# Reading a minibinder interface, side chain by side chain

Let's begin with the surface our binder covers: a patch made mostly of loops on a peptidase inhibitor from Streptomyces. It presents a phenylalanine, a neighboring pair of asparagines, and several acidic and basic side chains.

Here is the target: MTARISTRLALISGATLLGGGLAFAPSAGAASPEAPARTSAGVSAPAGAEQAAAPPGCPREYYCVYLHARYGGEDYFFKDDNRSWSRWAIFNNDSSSWNNGVSGLGVALYGEENYGRKLGCLPRGQGWTQHRPNDDGESNKWMRC

And here is the starting minibinder, 72 residues with two helices: NPDPIPGTEAGILYRRYKSRNRTFQRAMAEVLRLKASPDASREEYERAKEEAGEKYREARAAKRAYREELAQ

Backbone model:
Amino acid sequence: MTARISTRLALISGATLLGGGLAFAPSAGAASPEAPARTSAGVSAPAGAEQAAAPPGCPREYYCVYLHARYGGEDYFFKDDNRSWSRWAIFNNDSSSWNNGVSGLGVALYGEENYGRKLGCLPRGQGWTQHRPNDDGESNKWMRC
Amino acid sequence: NPDPIPGTEAGILYRRYKSRNRTFQRAMAEVLRLKASPDASREEYERAKEEAGEKYREARAAKRAYREELAQ
């Protein structure tokens, strides 16, 4: 019996804080806590033979970011570009992620809000089992890698 | 990157950064709670936003210090 870690679906509040100067704008309606589709957590251990498979519960069309390495812990799903993660607990707490997009684009991860200081670009159908640097993510953007 | 060897400058700065980030996240959670509360006054909400802004700036400064240490 495998327990499922609670997951938050982070819907884009893409219009949130379009300006470059991020003051806090509390966004009470941006993302509701939503349970992901339930799966057997832990059975998705990333063996080398399954490196092309998305972690269980990472929806198609989403960039899935995790609190712990190896796609563990609370997860945050991003469908669109986000200029700032500051309203979510994943802000500067990211440890792994997976690009489950369908458009062929990669997802760029940034160490500053408003797409500052690019940390890397994660191609579609791939994941980083450990972010390096860890706990440095503040924004994301879909783009060609 | 984060390899917090206790006692090293990088380890000290990393722990400070994580601590300031946690404090900011708690302050932001309070802002969001008050925004959703039908009973919260505007004054409570504005004060919570100011507090979260202060903690945000402290967390950003701590992150910058850690990043600068890593760049040595």

Every structure and binding effect we discuss is a computed estimate that experiments would have to confirm. We compare each candidate with the parent sequence, meaning the best design so far, and keep its mutations only when it ranks higher. All mutations are in the binder, and residues numbered above 72 always belong to the target.

## The helices and the loops they face

Our first candidate is p.Gln25Arg, in helix 1, where the glutamine just grazes target Ser86, Trp88, Ala89 and Phe91. Predicted affinity falls. The arginine rests against Ala89, but the binder shifts and its Lys18 loses a hydrogen bond to Asn93. A long, charged side chain may suit this partly nonpolar spot poorly.

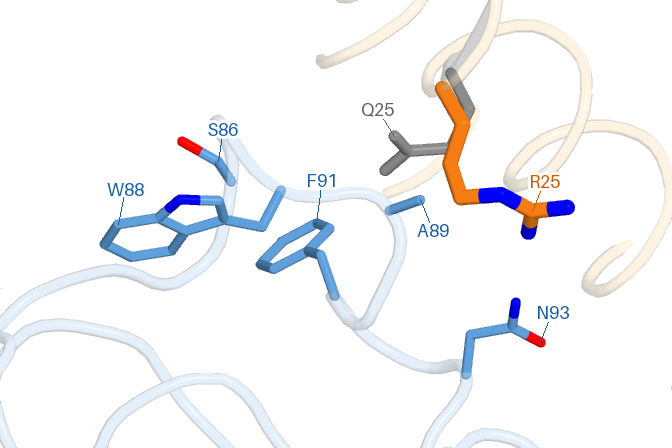
Mutation p.Gln25Arg, with the old side chain gray, the new one orange, and target Ser86, Trp88, Ala89, Phe91 and Asn93 blue. Here and below, any dashes link polar atoms that lie close in one sampled model; the discussion ignores those that don't recur across predictions.

Further along that helix comes p.Met28Glu + p.Leu32Thr. The methionine lies against target Arg87, which the leucine only brushes. By the model, this candidate is far less likely to bind. No reliable arrangement of the complex emerges. Losing nonpolar surface may be responsible, but we cannot separate the two mutations.

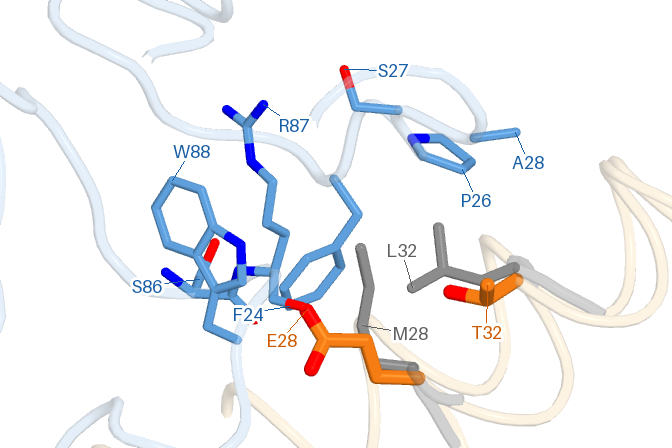
Mutations p.Met28Glu + p.Leu32Thr, overlaid on the parent's pose, with target residues including Ser86, Arg87 and Trp88.

On helix 2, p.Lys49Trp replaces a lysine that has no lasting contact with the target. Predicted affinity hardly moves. The tryptophan finds no partner either, which probably explains why, although the binder shifts and its Tyr56 leaves Phe91.

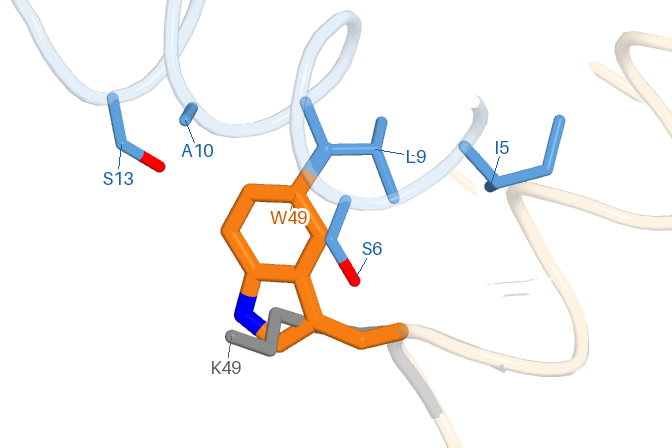
Mutation p.Lys49Trp, with the parent overlaid on the new pose and target Ile5, Ser6, Leu9, Ala10 and Ser13.

Now take p.Met28Trp + p.Ala52Phe, changing the methionine beside Arg87 and a helix 2 alanine without a regular target partner. The pair is predicted to destabilize the complex. Neither ring settles against the target, and binder Tyr56 loses Phe91 as the pose changes. The added bulk seems to cost contacts while supplying none.

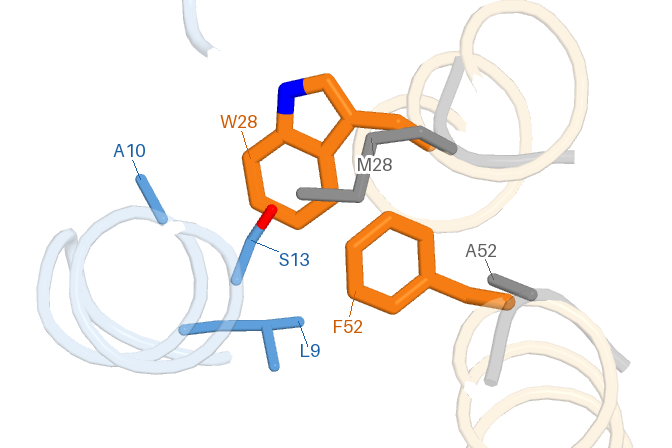
Mutations p.Met28Trp + p.Ala52Phe, with the parent overlaid on the new pose and target Leu9, Ala10 and Ser13.

Near the end of helix 2, p.Arg67Tyr removes an arginine that leans on target Arg117, positive charge beside positive charge. Predicted affinity decreases. The tyrosine touches Asp136 and hydrogen bonds to it, but the binder moves and its Tyr17 loses a hydrogen bond to Asn92. That disturbance may outweigh any relief from repulsion.

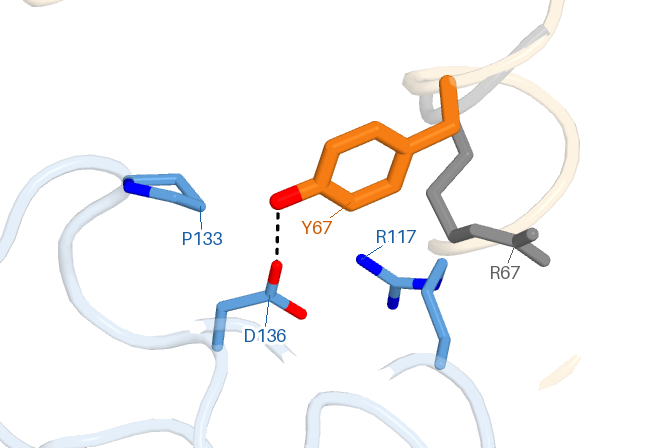
Mutation p.Arg67Tyr, with the parent overlaid on the new pose and target Arg117, Pro133 and Asp136.

## Around target Asn92 and Asp135

With p.Tyr17Phe we remove a single hydroxyl from helix 1. The tyrosine sits against Asn92 and hydrogen bonds both to it and to the backbone of Asp135. Predicted affinity rises, and this becomes the parent sequence. Phenylalanine keeps the Asn92 packing without either bond. A polar group must shed water to enter an interface, and perhaps those bonds do not repay that cost.

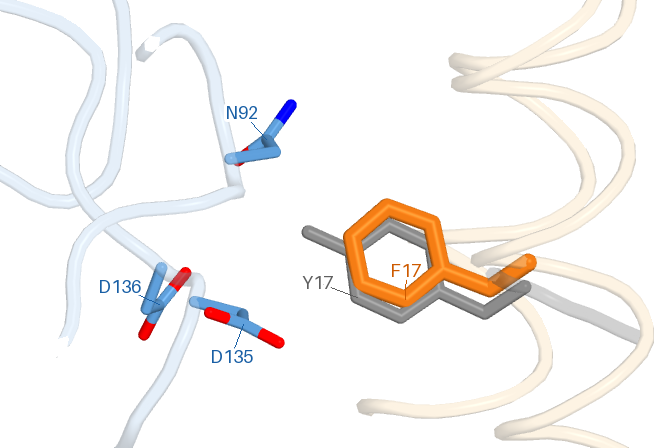
Mutation p.Tyr17Phe with target Asn92, Asp135 and Asp136.

In the binder's opening loop, p.Pro2Asp replaces a proline with no consistent target contact. Predicted affinity stays about level, so proline remains. In a shifted pose the aspartate only skims Arg132, apparently too loosely for the opposite charges to help.

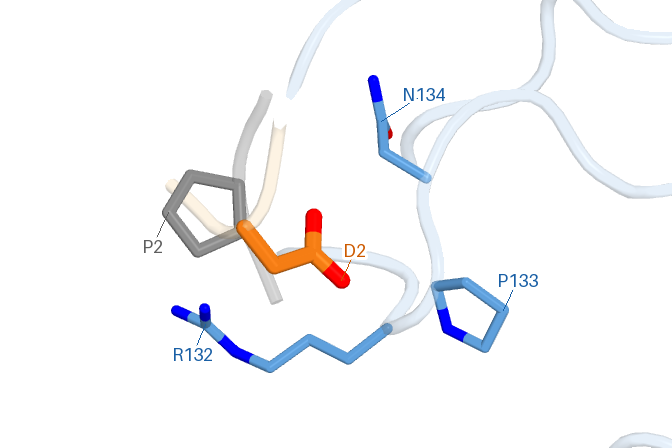
Mutation p.Pro2Asp with target Arg132, Pro133 and Asn134.

Next, p.Phe24Val + p.Lys63His changes both helices. The phenylalanine covers Ser86 and Phe91. The lysine, though near positive Arg117, forms salt bridges with Asp136 and Glu138, and hydrogen bonds to Asn92 and the backbones of Gly111 and Asp136. Predicted affinity falls sharply, and the binder cannot be placed with confidence. Both replacements plausibly lack the necessary reach, and histidine is also mostly uncharged.

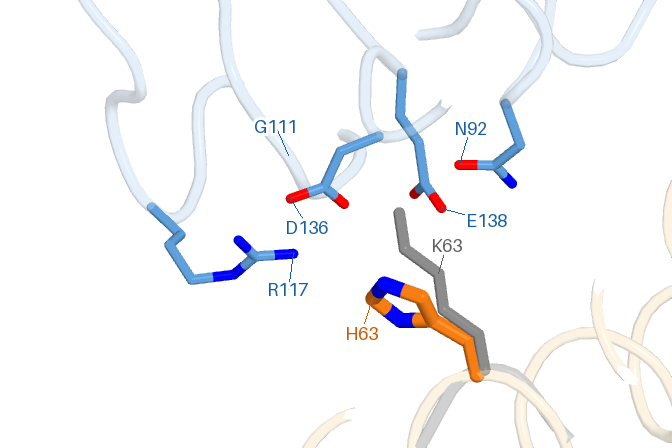
Mutation p.Lys63His, overlaid on the parent's pose, with target Asn92, Gly111, Arg117, Asp136 and Glu138.

Candidate p.Phe17His exchanges the ring resting on Asn92. The model makes it less likely to bind. Histidine keeps that contact and, in an altered pose, restores the hydrogen bond to the Asp135 backbone. Both rings that make this bond rank below phenylalanine, suggesting that the position prefers a nonpolar one.

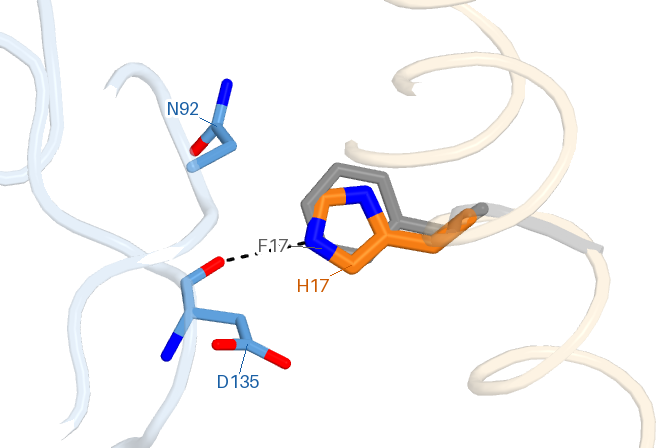
Mutation p.Phe17His, with the parent overlaid on the new pose and target Asn92 and Asp135.

Consider p.Lys18Leu + p.Lys63Arg. Binder Lys18 offers a salt bridge to Asp135 and a hydrogen bond to Asn93, while Lys63 links Asn92, Gly111, Asp136 and Glu138. We get a large decrease in predicted affinity, with no trustworthy pose to inspect. Leucine cannot make the lysine's polar bonds, and arginine's broad tip may not fit where a compact amino group does. Either or both could be responsible.

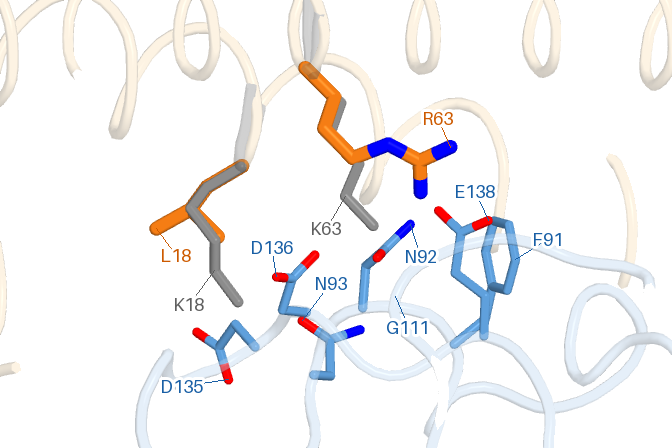
Mutations p.Lys18Leu + p.Lys63Arg, overlaid on the parent's pose, with target residues including Asn92, Asn93, Asp135, Asp136 and Glu138.

## The target loop from Ser86 to Phe91

With p.Met28His, the methionine against Arg87 changes on its own. Predicted affinity decreases. Histidine still meets Arg87, though the binder moves, so the contacts offer no clear explanation.

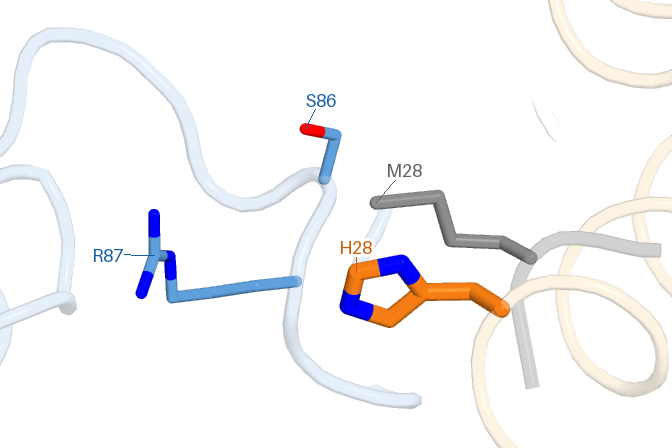
Mutation p.Met28His with target Ser86 and Arg87.

One helical turn away, p.Leu32Glu replaces a leucine that, in this parent, also rests on Arg87. The candidate is about as likely to bind, by the model. The pose shifts and the glutamate forms no lasting contact, despite its complementary charge. The leucine's packing appears dispensable.

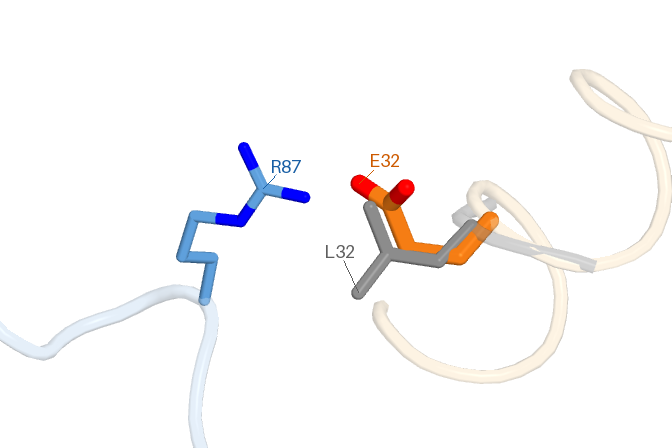
Mutation p.Leu32Glu with target Arg87.

Then comes p.Gln25Leu. In the current parent, the glutamine touches Ala89 and hydrogen bonds to its backbone. This mutation is predicted to stabilize the complex, and it joins Phe17 in the parent sequence. The binder resettles with leucine against both Ala89 and Phe91. Their nonpolar side chains probably suit a hydrocarbon neighbor better than glutamine or arginine.

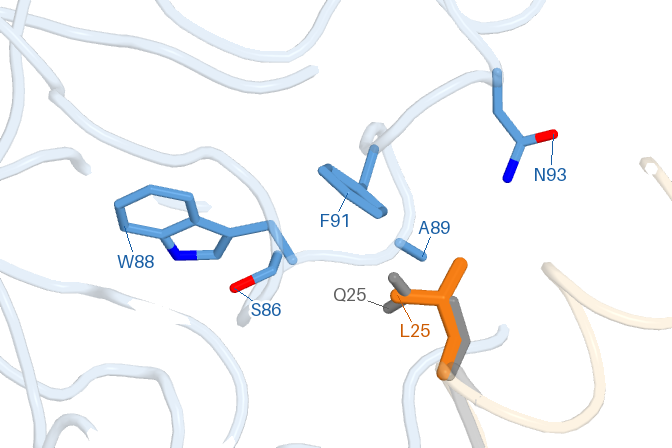
Mutation p.Gln25Leu, with the parent overlaid on the new pose and target residues including Ala89 and Phe91.

## Across the patch: target Arg132, Phe91 and Glu113

Candidate p.Pro2Asp + p.Tyr14Lys changes the unengaged loop proline together with a helix 1 tyrosine that hydrogen bonds to Asp135. Predicted affinity increases, and both mutations enter the parent sequence. In the new pose, binder Asp2 lies against Arg132 and Pro133 and hydrogen bonds to the Asn134 backbone. Lys14 only grazes Asn134 and Asp135, while Lys18 gains packing against Asp135. Since p.Pro2Asp alone makes little difference in an earlier parent, the two may cooperate, but we never see p.Tyr14Lys by itself.

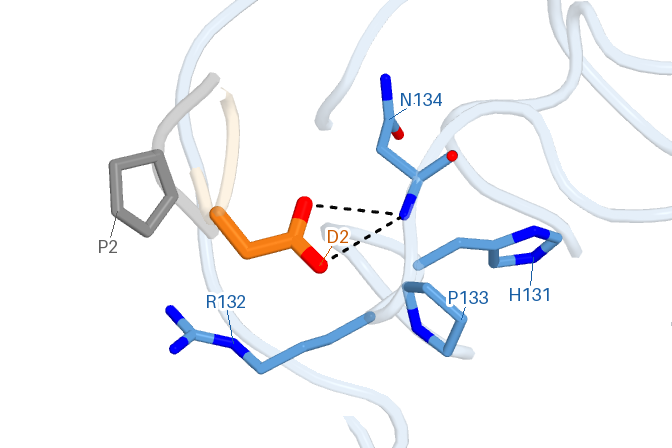
Mutation p.Pro2Asp with target His131, Arg132, Pro133 and Asn134.

In the middle of helix 1, p.Phe24Ile replaces the ring spanning Ser86 and Phe91. Predicted affinity falls steeply. Isoleucine reaches only Phe91, and as the binder shifts, its Leu25 loses Phe91 and its Leu32 loses Arg87, although Lys63 gains packing against Glu138. The broad, flat ring seems to seat this whole stretch of helix.

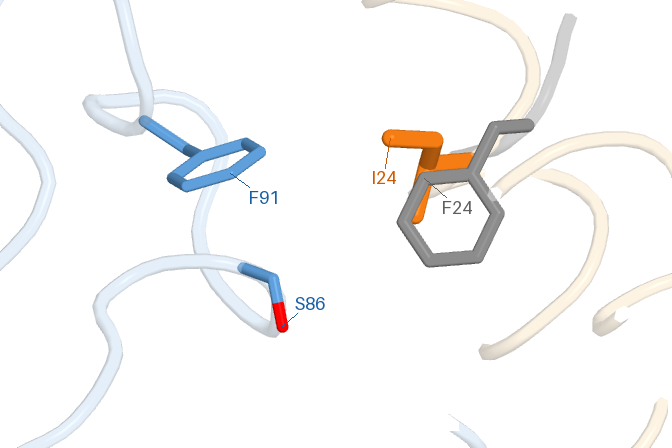
Mutation p.Phe24Ile, with the parent overlaid on the new pose and target Ser86 and Phe91.

With p.Lys14Arg we replace the lysine that lightly touches Asn134 and Asp135. Predicted affinity is essentially unchanged, so lysine stays. Arginine makes a salt bridge with Asp135, but the pose moves and binder Asp2 loses its bond to Asn134. Gain and loss may cancel.

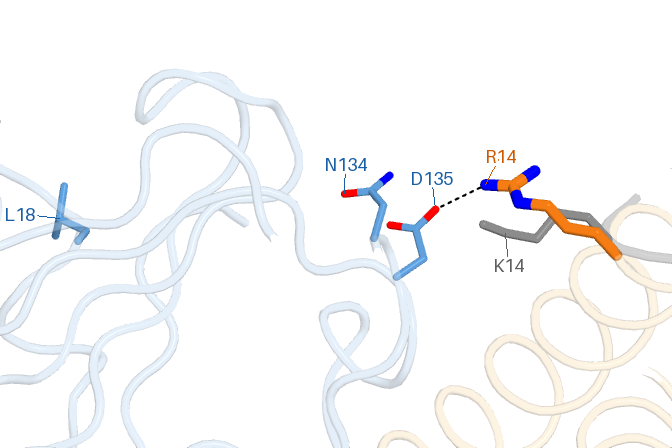
Mutation p.Lys14Arg with target Leu18, Asn134 and Asp135.

Candidate p.Leu25Val shortens the side chain lying on Ala89 and Phe91. It is predicted neither to stabilize nor to destabilize the complex appreciably. Valine keeps only Ala89, while binder Lys14 gains a hydrogen bond to the Asn134 backbone. Nonpolar character may matter more here than reaching Phe91.

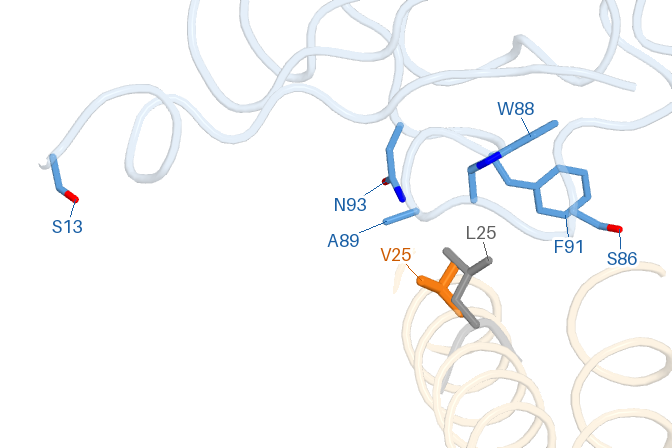
Mutation p.Leu25Val with target residues including Ala89 and Phe91.

In p.Arg26Leu + p.Tyr56His, the helix 1 arginine has no regular target partner, while the helix 2 tyrosine touches Glu113 and hydrogen bonds to it. Predicted affinity holds roughly steady. Leucine stays unengaged, and histidine preserves the hydrogen bond, which may suffice. Elsewhere the shifted binder gains packing against Asp135 and Asp136, but loses the bond from its Asp2 to Asn134 and the salt bridge from its Arg60 to Glu138.

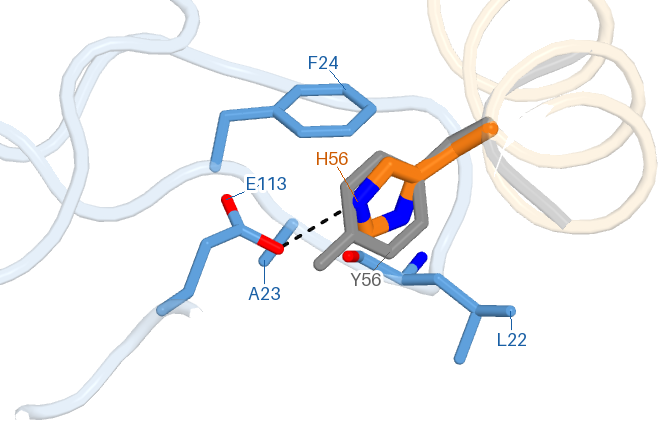
Mutation p.Tyr56His, with the parent overlaid on the new pose and target residues including Glu113.

## The whole interface

The best design of the series carries p.Pro2Asp + p.Tyr14Lys + p.Tyr17Phe + p.Gln25Leu, and by the model it is far more likely to bind than the start.

Its sequence is: NDDPIPGTEAGILKRRFKSRNRTFLRAMAEVLRLKASPDASREEYERAKEEAGEKYREARAAKRAYREELAQ

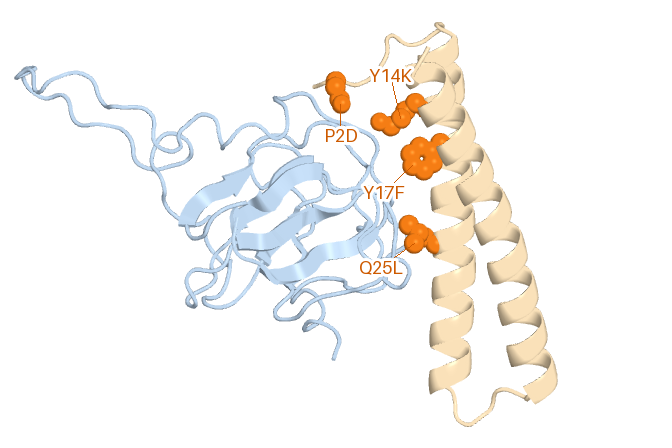
The final complex, with the target pale blue, the binder pale orange, and side chains that differ from the start as orange spheres.

So what does this target want? On the binder's first helix, the predictions favor nonpolar packing: phenylalanine at 24 over target Ser86 and Phe91, phenylalanine at 17 against Asn92, and leucine or valine at 25 beside Ala89. They also favor keeping methionine at 28, and pairing aspartate at 2, near Arg132, with lysine or arginine at 14.

The modelled polar contacts center on binder Lys18, facing Asn93 and Asp135, Asn21, facing Phe91 and Asn92, and Lys63, facing Asp136 and Glu138. Keeping them is the cautious choice, although the lysines change only in double mutants and Asn21 is never varied. Binder positions 26, 32, 49 and 56 tolerate the substitutions tried.

Finally, the predictions argue against trading the ring at 24 for a branched side chain, and against a polar ring at 17, arginine at 25 or tyrosine at 67. An extra hydrogen bond or salt bridge does not by itself raise predicted affinity here, so check what the rest of the interface gives up to make it.